Designing a minibinder against a DUF2795 domain protein

The target was a DUF2795 domain-containing protein from Micrococcales, possibly one domain of a longer chain, and the binder was a helical miniprotein of 93 residues.

Target sequence: MSTVHGAGGADPEATLAADLAGLRVALAEHPFPTRQDDLIAACIGRGVPARLCCRLSRLTRTREYASMAEVCADIVRVEEEAHALDG

Starting binder: PEELEEASAAFERFMSSLEKAKEVVLEVAKEQLKEAGGKKRERRRIKRQMKRVLRKVFDQVVKKFKRSGGSLASLLSKEEEEKIFRSMVKDFD

Predicted structure:
């Protein structure tokens, strides 16, 4: 296993893509607009792995999301910021 | 007979779902608390948020159990529900 980056496989971009796909499935019927707390609760209720719930927990607490596309875009933004700081 | 065995199995799945939900909320909380470090106000905010999340999940699982659990589910009183929830929340204090 590599360091922290190996937890979801060897390729972080593939891991992110898989995580987003899992979240889209878990939230397929979730009503919008929505906020972070409701997203986390919905995913836990559907039994998704804690890693996916942790991705939601890093989103802005007060932001209102109008669609799943907005949620996914913000997850990507947070991942990109984390990579920029990984030093 | 078989109806009782199925109701008992449904109740066991219900309790297992609550325990799994609690474990995930605790894991998310640990991650958030690690990032907050020693900031007391942030840690209190995280704990309150996770209790809110746990309440939302708890209500969903109870609702699902009441839809699918048959006659045994109708015997689960509101008072018993709240006792279960309070026991789950204790781990966040």

The site was mostly helical. The target's Ile40, Ala41, Ile44, Ala50, Cys53 and Cys54 formed a nonpolar surface, with Asp37, Asp38, Arg58 and Arg61 supplying charges around it. The starting binder covered this surface with valines from its first two helices and reached the charges with longer polar side chains.

None of these binders was made or tested, and every structure and binding effect was computed. Each round mutated the baseline, the best design up to that point, and was compared with it.

Round 1 introduced A21M, which was predicted to be harmless. The binder's Ala21 had only grazed the target's Ile44, whereas methionine lay against both Ile44 and Gly45. The binder's Val24 meanwhile lost the target's Cys53, perhaps offsetting the gain. The baseline stayed.

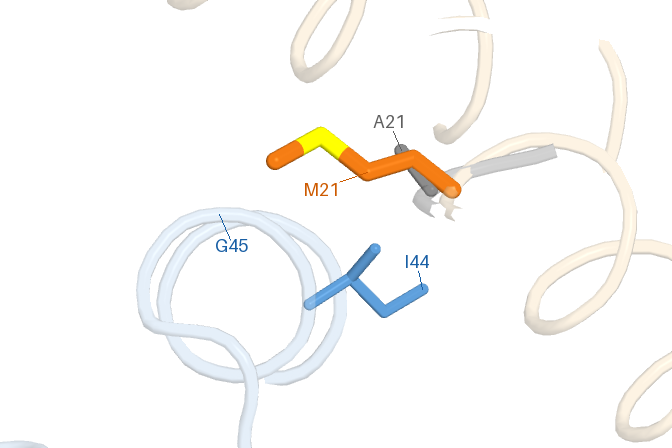
A21M near the target's Ile44 and Gly45, with the old side chain gray, the new one orange and target residues blue. Each close-up shows one of several predicted models, with close polar atoms joined by dashes; the discussion ignores those that don't recur across predictions.

Round 2 combined A21L, E35A, Q49I and R52V, and computed binding went down sharply. The binder could not be placed reliably, so only the old contacts offered clues. Its Glu35 and Arg52 had formed salt bridges with the target's Arg58 and Asp37, and its Gln49 had hydrogen-bonded to the target's Gln36 and Asp37. Nonpolar replacements could supply none of these bonds.

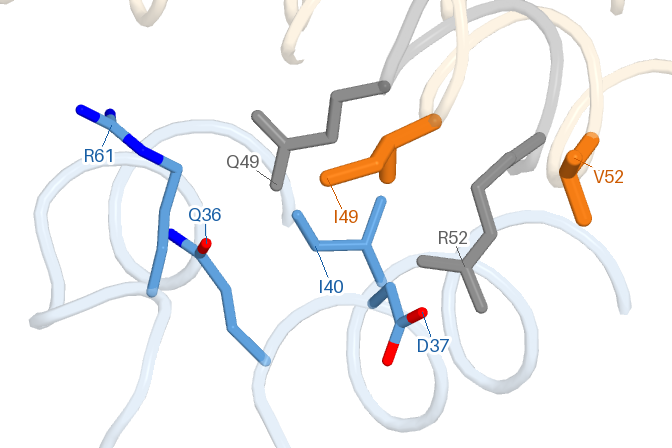
Q49I and R52V with the target's Gln36, Asp37, Ile40 and Arg61.

In round 3, V24I, E27W, Q49Y and V53W were together predicted to diminish binding. The binder's Ile24 kept valine's partners, and its Trp27 spread from the target's Ala50 to Arg51 and Cys54. Its Trp53 hydrogen-bonded to the target's Asp37 but left Ala41, while its Tyr49 gave up both of glutamine's hydrogen bonds. Added bulk apparently did not make up for these losses.

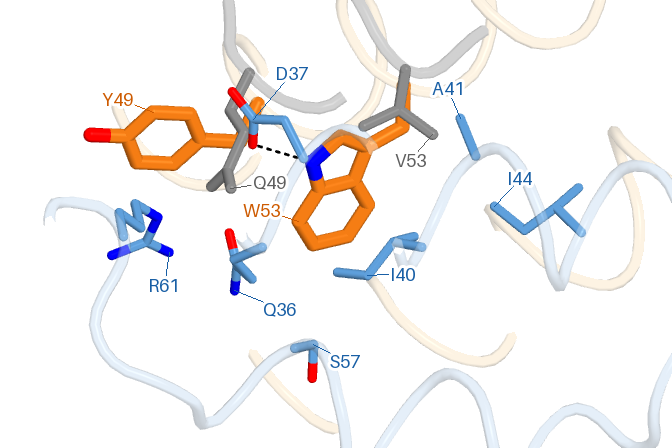
V53W and Q49Y with target residues including Gln36, Asp37, Ile40 and Ala41.

Round 4 tried A21M, E23K and V57A, leaving computed binding about level. On the binder, Met21 and Val25 now met the target's Ile44, and Ala57 still reached the target's Ala41 and Ile44 despite its smaller size. Position 23 had no lasting contact with either charge. The set was not kept.

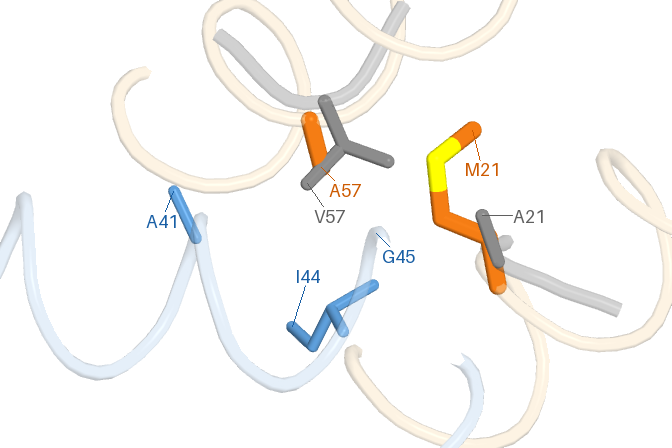
V57A and A21M with the target's Ala41, Ile44 and Gly45.

V25N, E27S, Q49T and K56Y, in round 5, were predicted to be very harmful. No dependable complex emerged. Tyrosine could not reproduce the salt bridge from the binder's Lys56 to the target's Asp38, and threonine was probably too short for the bonds made by the binder's Gln49.

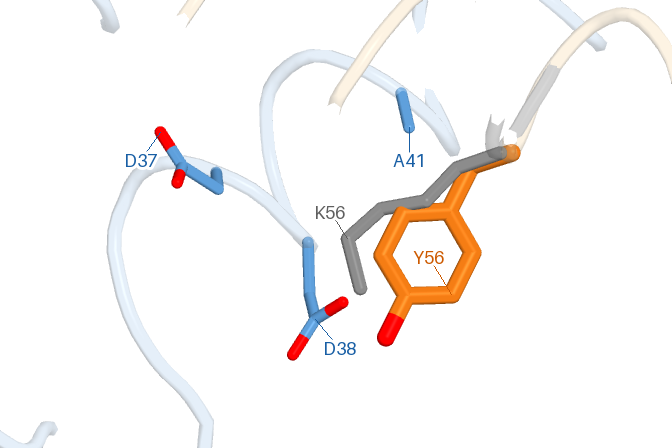
K56Y, with the variant laid onto the earlier design's pose, beside the target's Asp37, Asp38 and Ala41.

Round 6 brought E27R, V28P, Q60F and K64A, and computed binding fell steeply. The binding geometry was uncertain, but proline was a natural suspect. It replaced a valine that had rested on the target's Cys53 and Cys54, and it tends to disrupt helices because it lacks a backbone amide hydrogen.

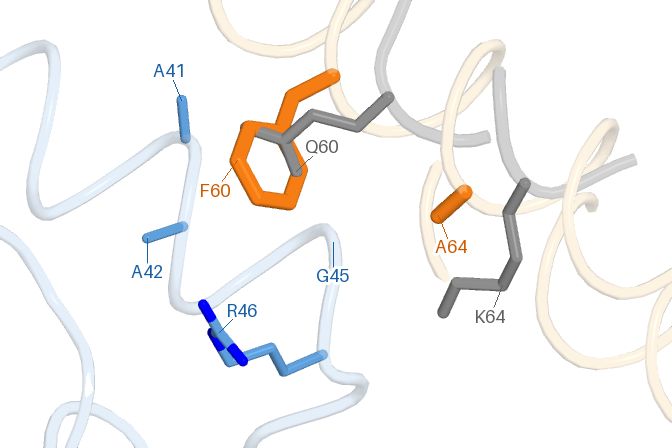
Q60F and K64A near the target's Ala41, Ala42, Gly45 and Arg46.

K64R alone, in round 7, was predicted to be harmless. It preserved the charge, and neither side chain engaged the target steadily. The baseline was unchanged.

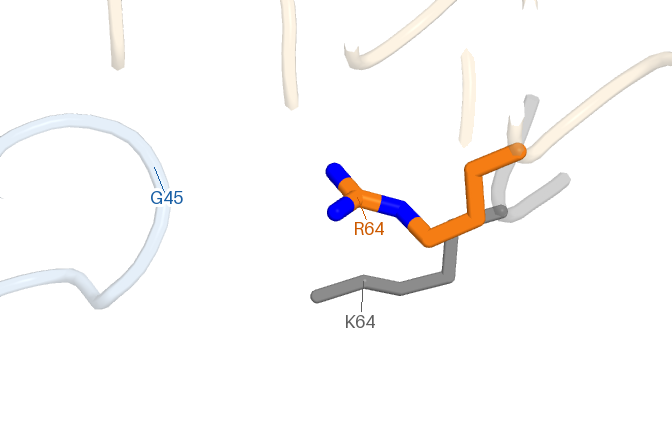
K64R with the target's Gly45.

With V24Y, Q49N, R52S and V57I in round 8, computed binding dropped a long way. The model gave no trustworthy arrangement. Tyrosine may have crowded the space that the binder's Val24 had filled among the target's Ile44, Ala50 and Cys53, while both side chains serving the target's Asp37 were shortened.

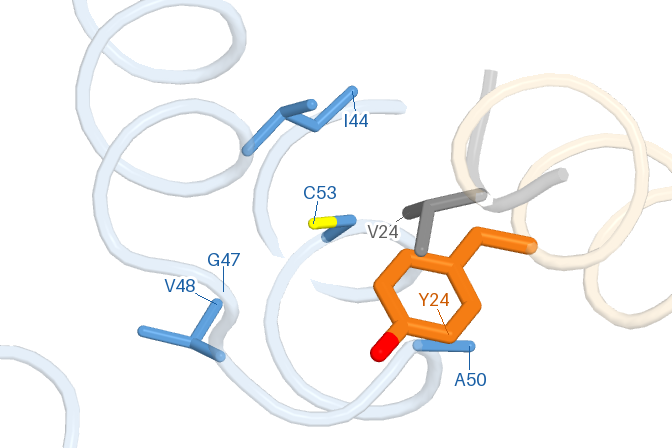
V24Y among the target's Ile44, Gly47, Val48, Ala50 and Cys53.

Round 9 made V28I, R52K and V57L, which were predicted to diminish binding greatly. The binder again had no well-defined placement. Each mutation was chemically conservative, but two enlarged valines that already touched the target, and lysine offered the target's Asp37 fewer hydrogen-bond donors than arginine. Shape may have mattered as much as chemical class.

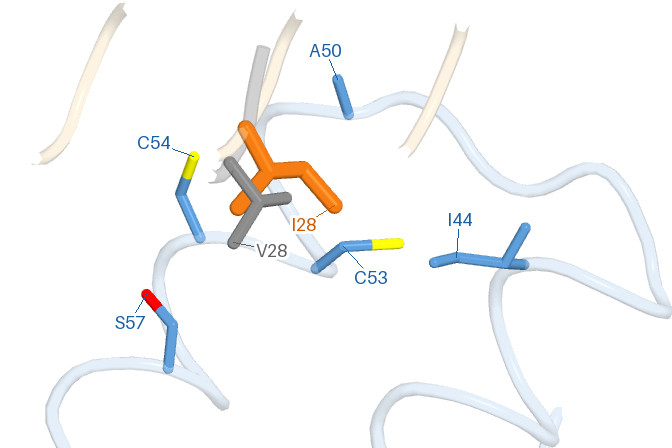
V28I with the target's Ile44, Ala50, Cys53, Cys54 and Ser57.

Round 10 joined A21M, V24I and V57A, and computed binding went up. The binder's Ile24 kept valine's three partners and added the target's Gly47, while its Met21 covered the target's Ile44 and Gly45. Its Ala57 kept valine's contacts, and its Val25 gained the target's Ile44. Comparison with round 4 pointed toward V24I, but that mutation was never tested alone, and the three may have worked by fitting around the target's Ile44 together. This design became the baseline.

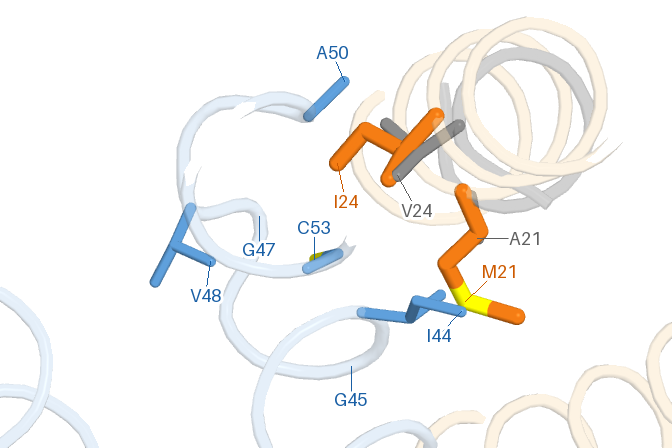
V24I and A21M with target residues including Ile44, Gly45, Gly47, Ala50 and Cys53.

In round 11, I24R, E27Q, R45M and R52V were predicted to be severely harmful. The binder's Arg24 brought a charge to a nonpolar patch and lost the target's Ala50 and Cys53. Its Gln27 and Met45 made only faint contacts. The target's Asp37 lost both its salt bridge and its hydrogen bond from the binder's Gln49, so two regions suffered at once.

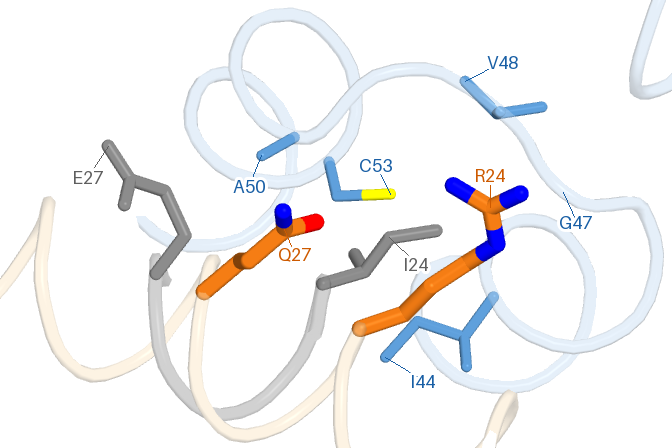
I24R and E27Q with the target's Ile44, Gly47, Val48, Ala50 and Cys53.

M21L, E27D and A57S followed in round 12, sending computed binding far down. All three new side chains merely brushed their predecessors' partners. The binder's Ile24 also lost the target's Gly47, Ala50 and Cys53, and its Arg52 came near the like-charged target Arg61, suggesting that the whole binder had shifted.

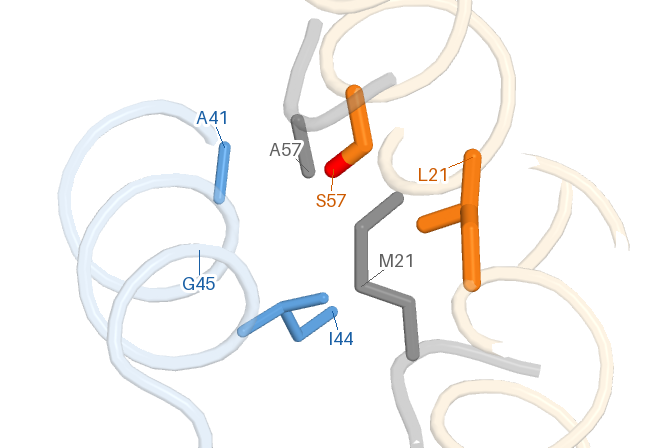
A57S and M21L with the target's Ala41, Ile44 and Gly45.

Round 13 tested E31M, E35N and R45Q, which were predicted to diminish binding substantially. The binder's Met31 kept the target's Cys54 and added Arg58, but its Asn35 and Gln45 had no steady partners. Losing the salt bridge from position 35 to the target's Arg58 was one plausible cause.

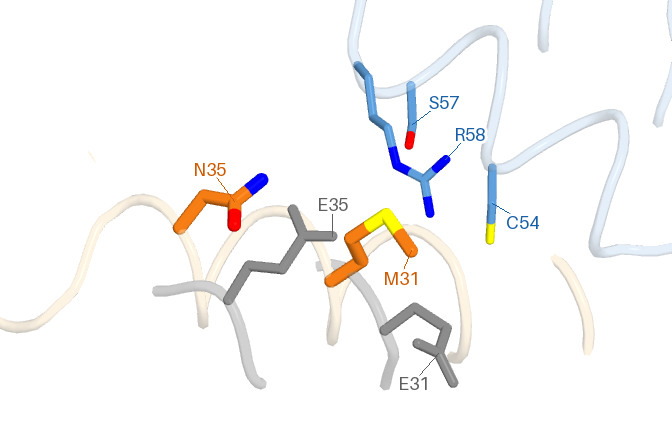
E31M and E35N with the target's Cys54, Ser57 and Arg58.

Round 14 made the single mutation E31F, and it was predicted to boost binding. Glutamate had touched the target's Cys54, while phenylalanine lay against both Cys54 and Arg58. A ring probably suited the nonpolar cysteine better and could rest along the arginine, whose salt bridge to the binder's Glu35 survived. The binder's Lys56 also gained contact with the target's Asp37. E31F joined the baseline.

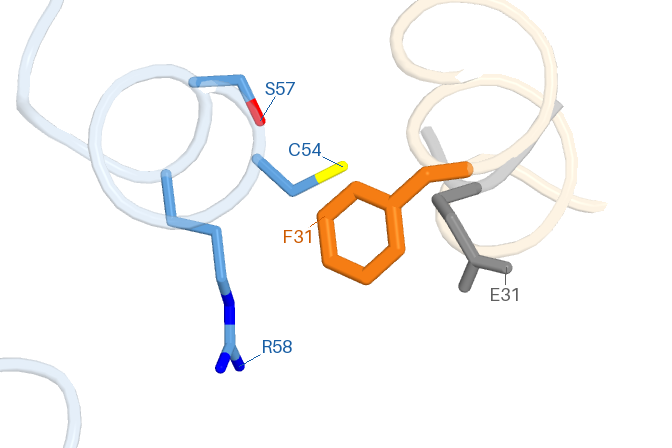
E31F with the target's Cys54, Ser57 and Arg58.

E6T, in round 15, barely moved computed binding. The binder's position 6 lay away from the target before and after, and the mutation was not adopted.

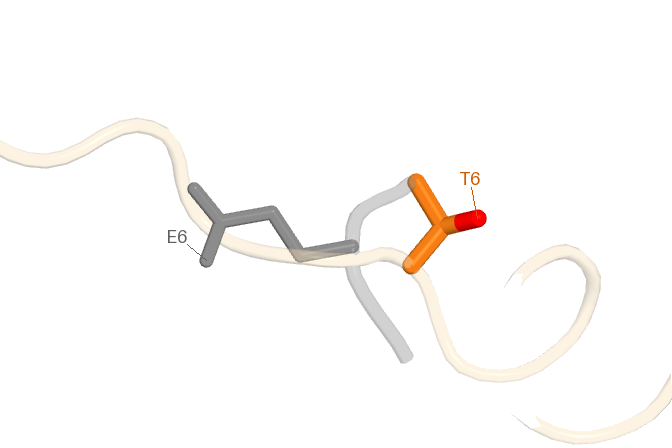
E6T, with the old binder laid onto the new pose and no target residue close enough to draw.

In round 16, E27A, F31Y and A57N were predicted to be strongly harmful. The binder's Tyr31 hydrogen-bonded to the target's Arg58, and its Asn57 to the backbone of the target's Ala41 and Gly45. However, its Glu35 lost its salt bridge, its Lys20 lost close contact with the target's Gly47, and its Ala27 scarcely reached the target. The new hydrogen bonds seemed to come at the expense of the existing fit.

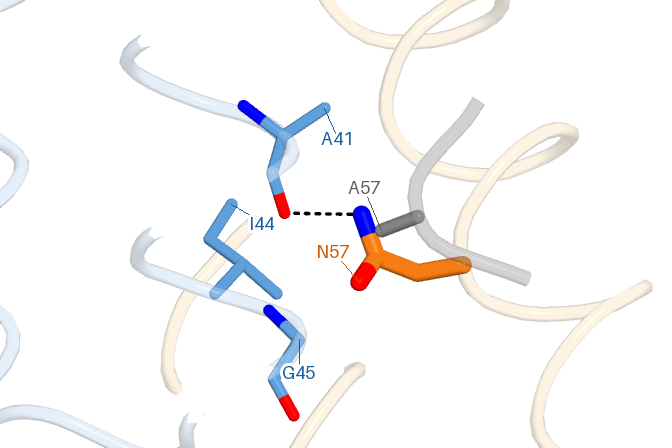
A57N with the target's Ala41, Ile44 and Gly45.

Round 17 combined E3A, F14L, V25A and K78R, which were predicted to be helpful. The contacts did not explain why. The binder's positions 3, 14 and 78 had no steady target partners, its Ala25 drew back from the target's Ile44, and its Gln32 stopped hydrogen-bonding to the target's Ser57. An effect on the binder's own fold was possible. All four entered the baseline.

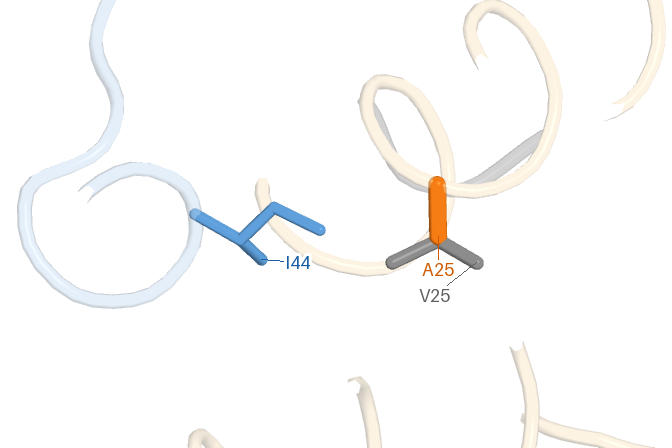
V25A with the target's Ile44.

Under F31Y, E35Y and A57F, in round 18, computed binding went down heavily. The binder's Tyr35 touched the target's Arg58 without a salt bridge, and its Tyr31 traded that arginine for the target's Arg51. Its Phe57 lost alanine's contacts, and its Lys20 and Met21 left the target's Gly47 and Gly45, as though the large ring had pushed that end away.

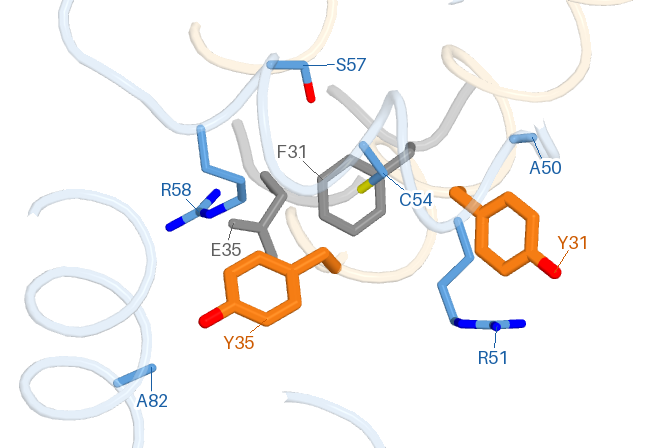
F31Y and E35Y with target residues including Arg51, Cys54, Ser57 and Arg58.

Round 19 tried V28L, E35N, Q49M and V61T, a set predicted to be very harmful. The binder's Leu28 added the target's Cys54, but its Asn35, Met49 and Thr61 all lost steady contact. That removed the salt bridge to the target's Arg58, hydrogen bonds to Gln36 and Asp37, and a contact with Gly45.

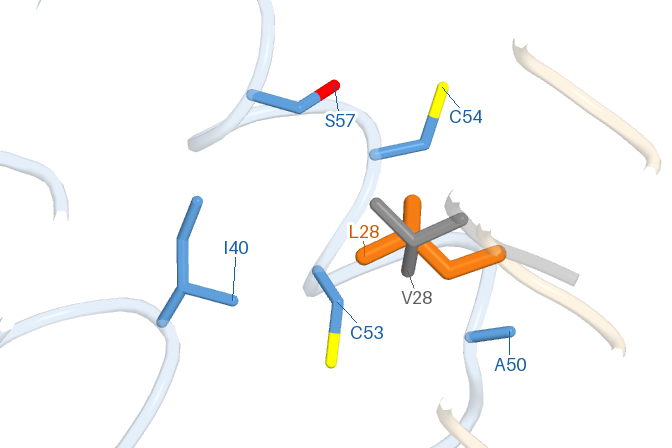
V28L with the target's Ile40, Ala50, Cys53, Cys54 and Ser57.

The best design was therefore that of round 17, carrying E3A, F14L, A21M, V24I, V25A, E31F, V57A and K78R. Its computed binding was far above the starting binder's, and its interface was modelled with confidence.

Final binder: PEALEEASAAFERLMSSLEKMKEIALEVAKFQLKEAGGKKRERRRIKRQMKRVLRKAFDQVVKKFKRSGGSLASLLSREEEEKIFRSMVKDFD

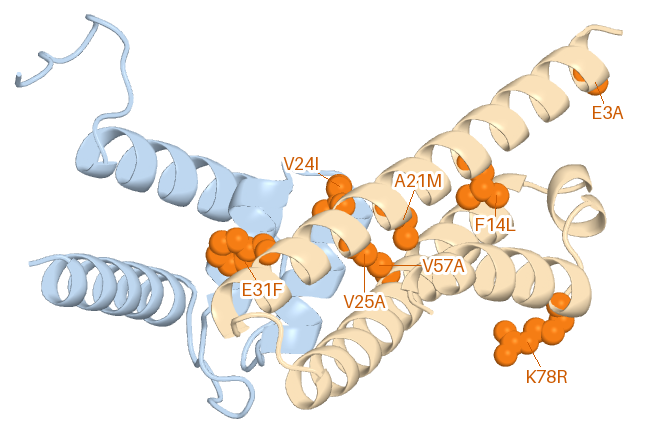
The final complex, with the target pale blue, the binder pale orange and side chains differing from the start as orange spheres.

Overall, the predictions favored a closely fitted nonpolar center. Around the target's Ile44, that meant binder Met21, Ile24 and a small Ala57, with Lys20 bonding to the backbone of the target's Gly47. The binder's Val28 covered the target's Cys53, and its Val53 covered Ile40 and Ala41. Phenylalanine at binder position 31, against the target's Cys54 and Arg58, was the only gain traced to a single mutation.

At the rim, the predictions favored keeping the binder's Glu35 for the target's Arg58, Gln49 for Gln36 and Asp37, Arg52 for Asp37, and Lys56 for Asp38. Every variant that replaced one of these fared worse, although always alongside other mutations. With the same caveat, they disfavored arginine or tyrosine at binder position 24, proline or larger residues at 28, tyrosine at 31, and polar or bulky side chains at 57.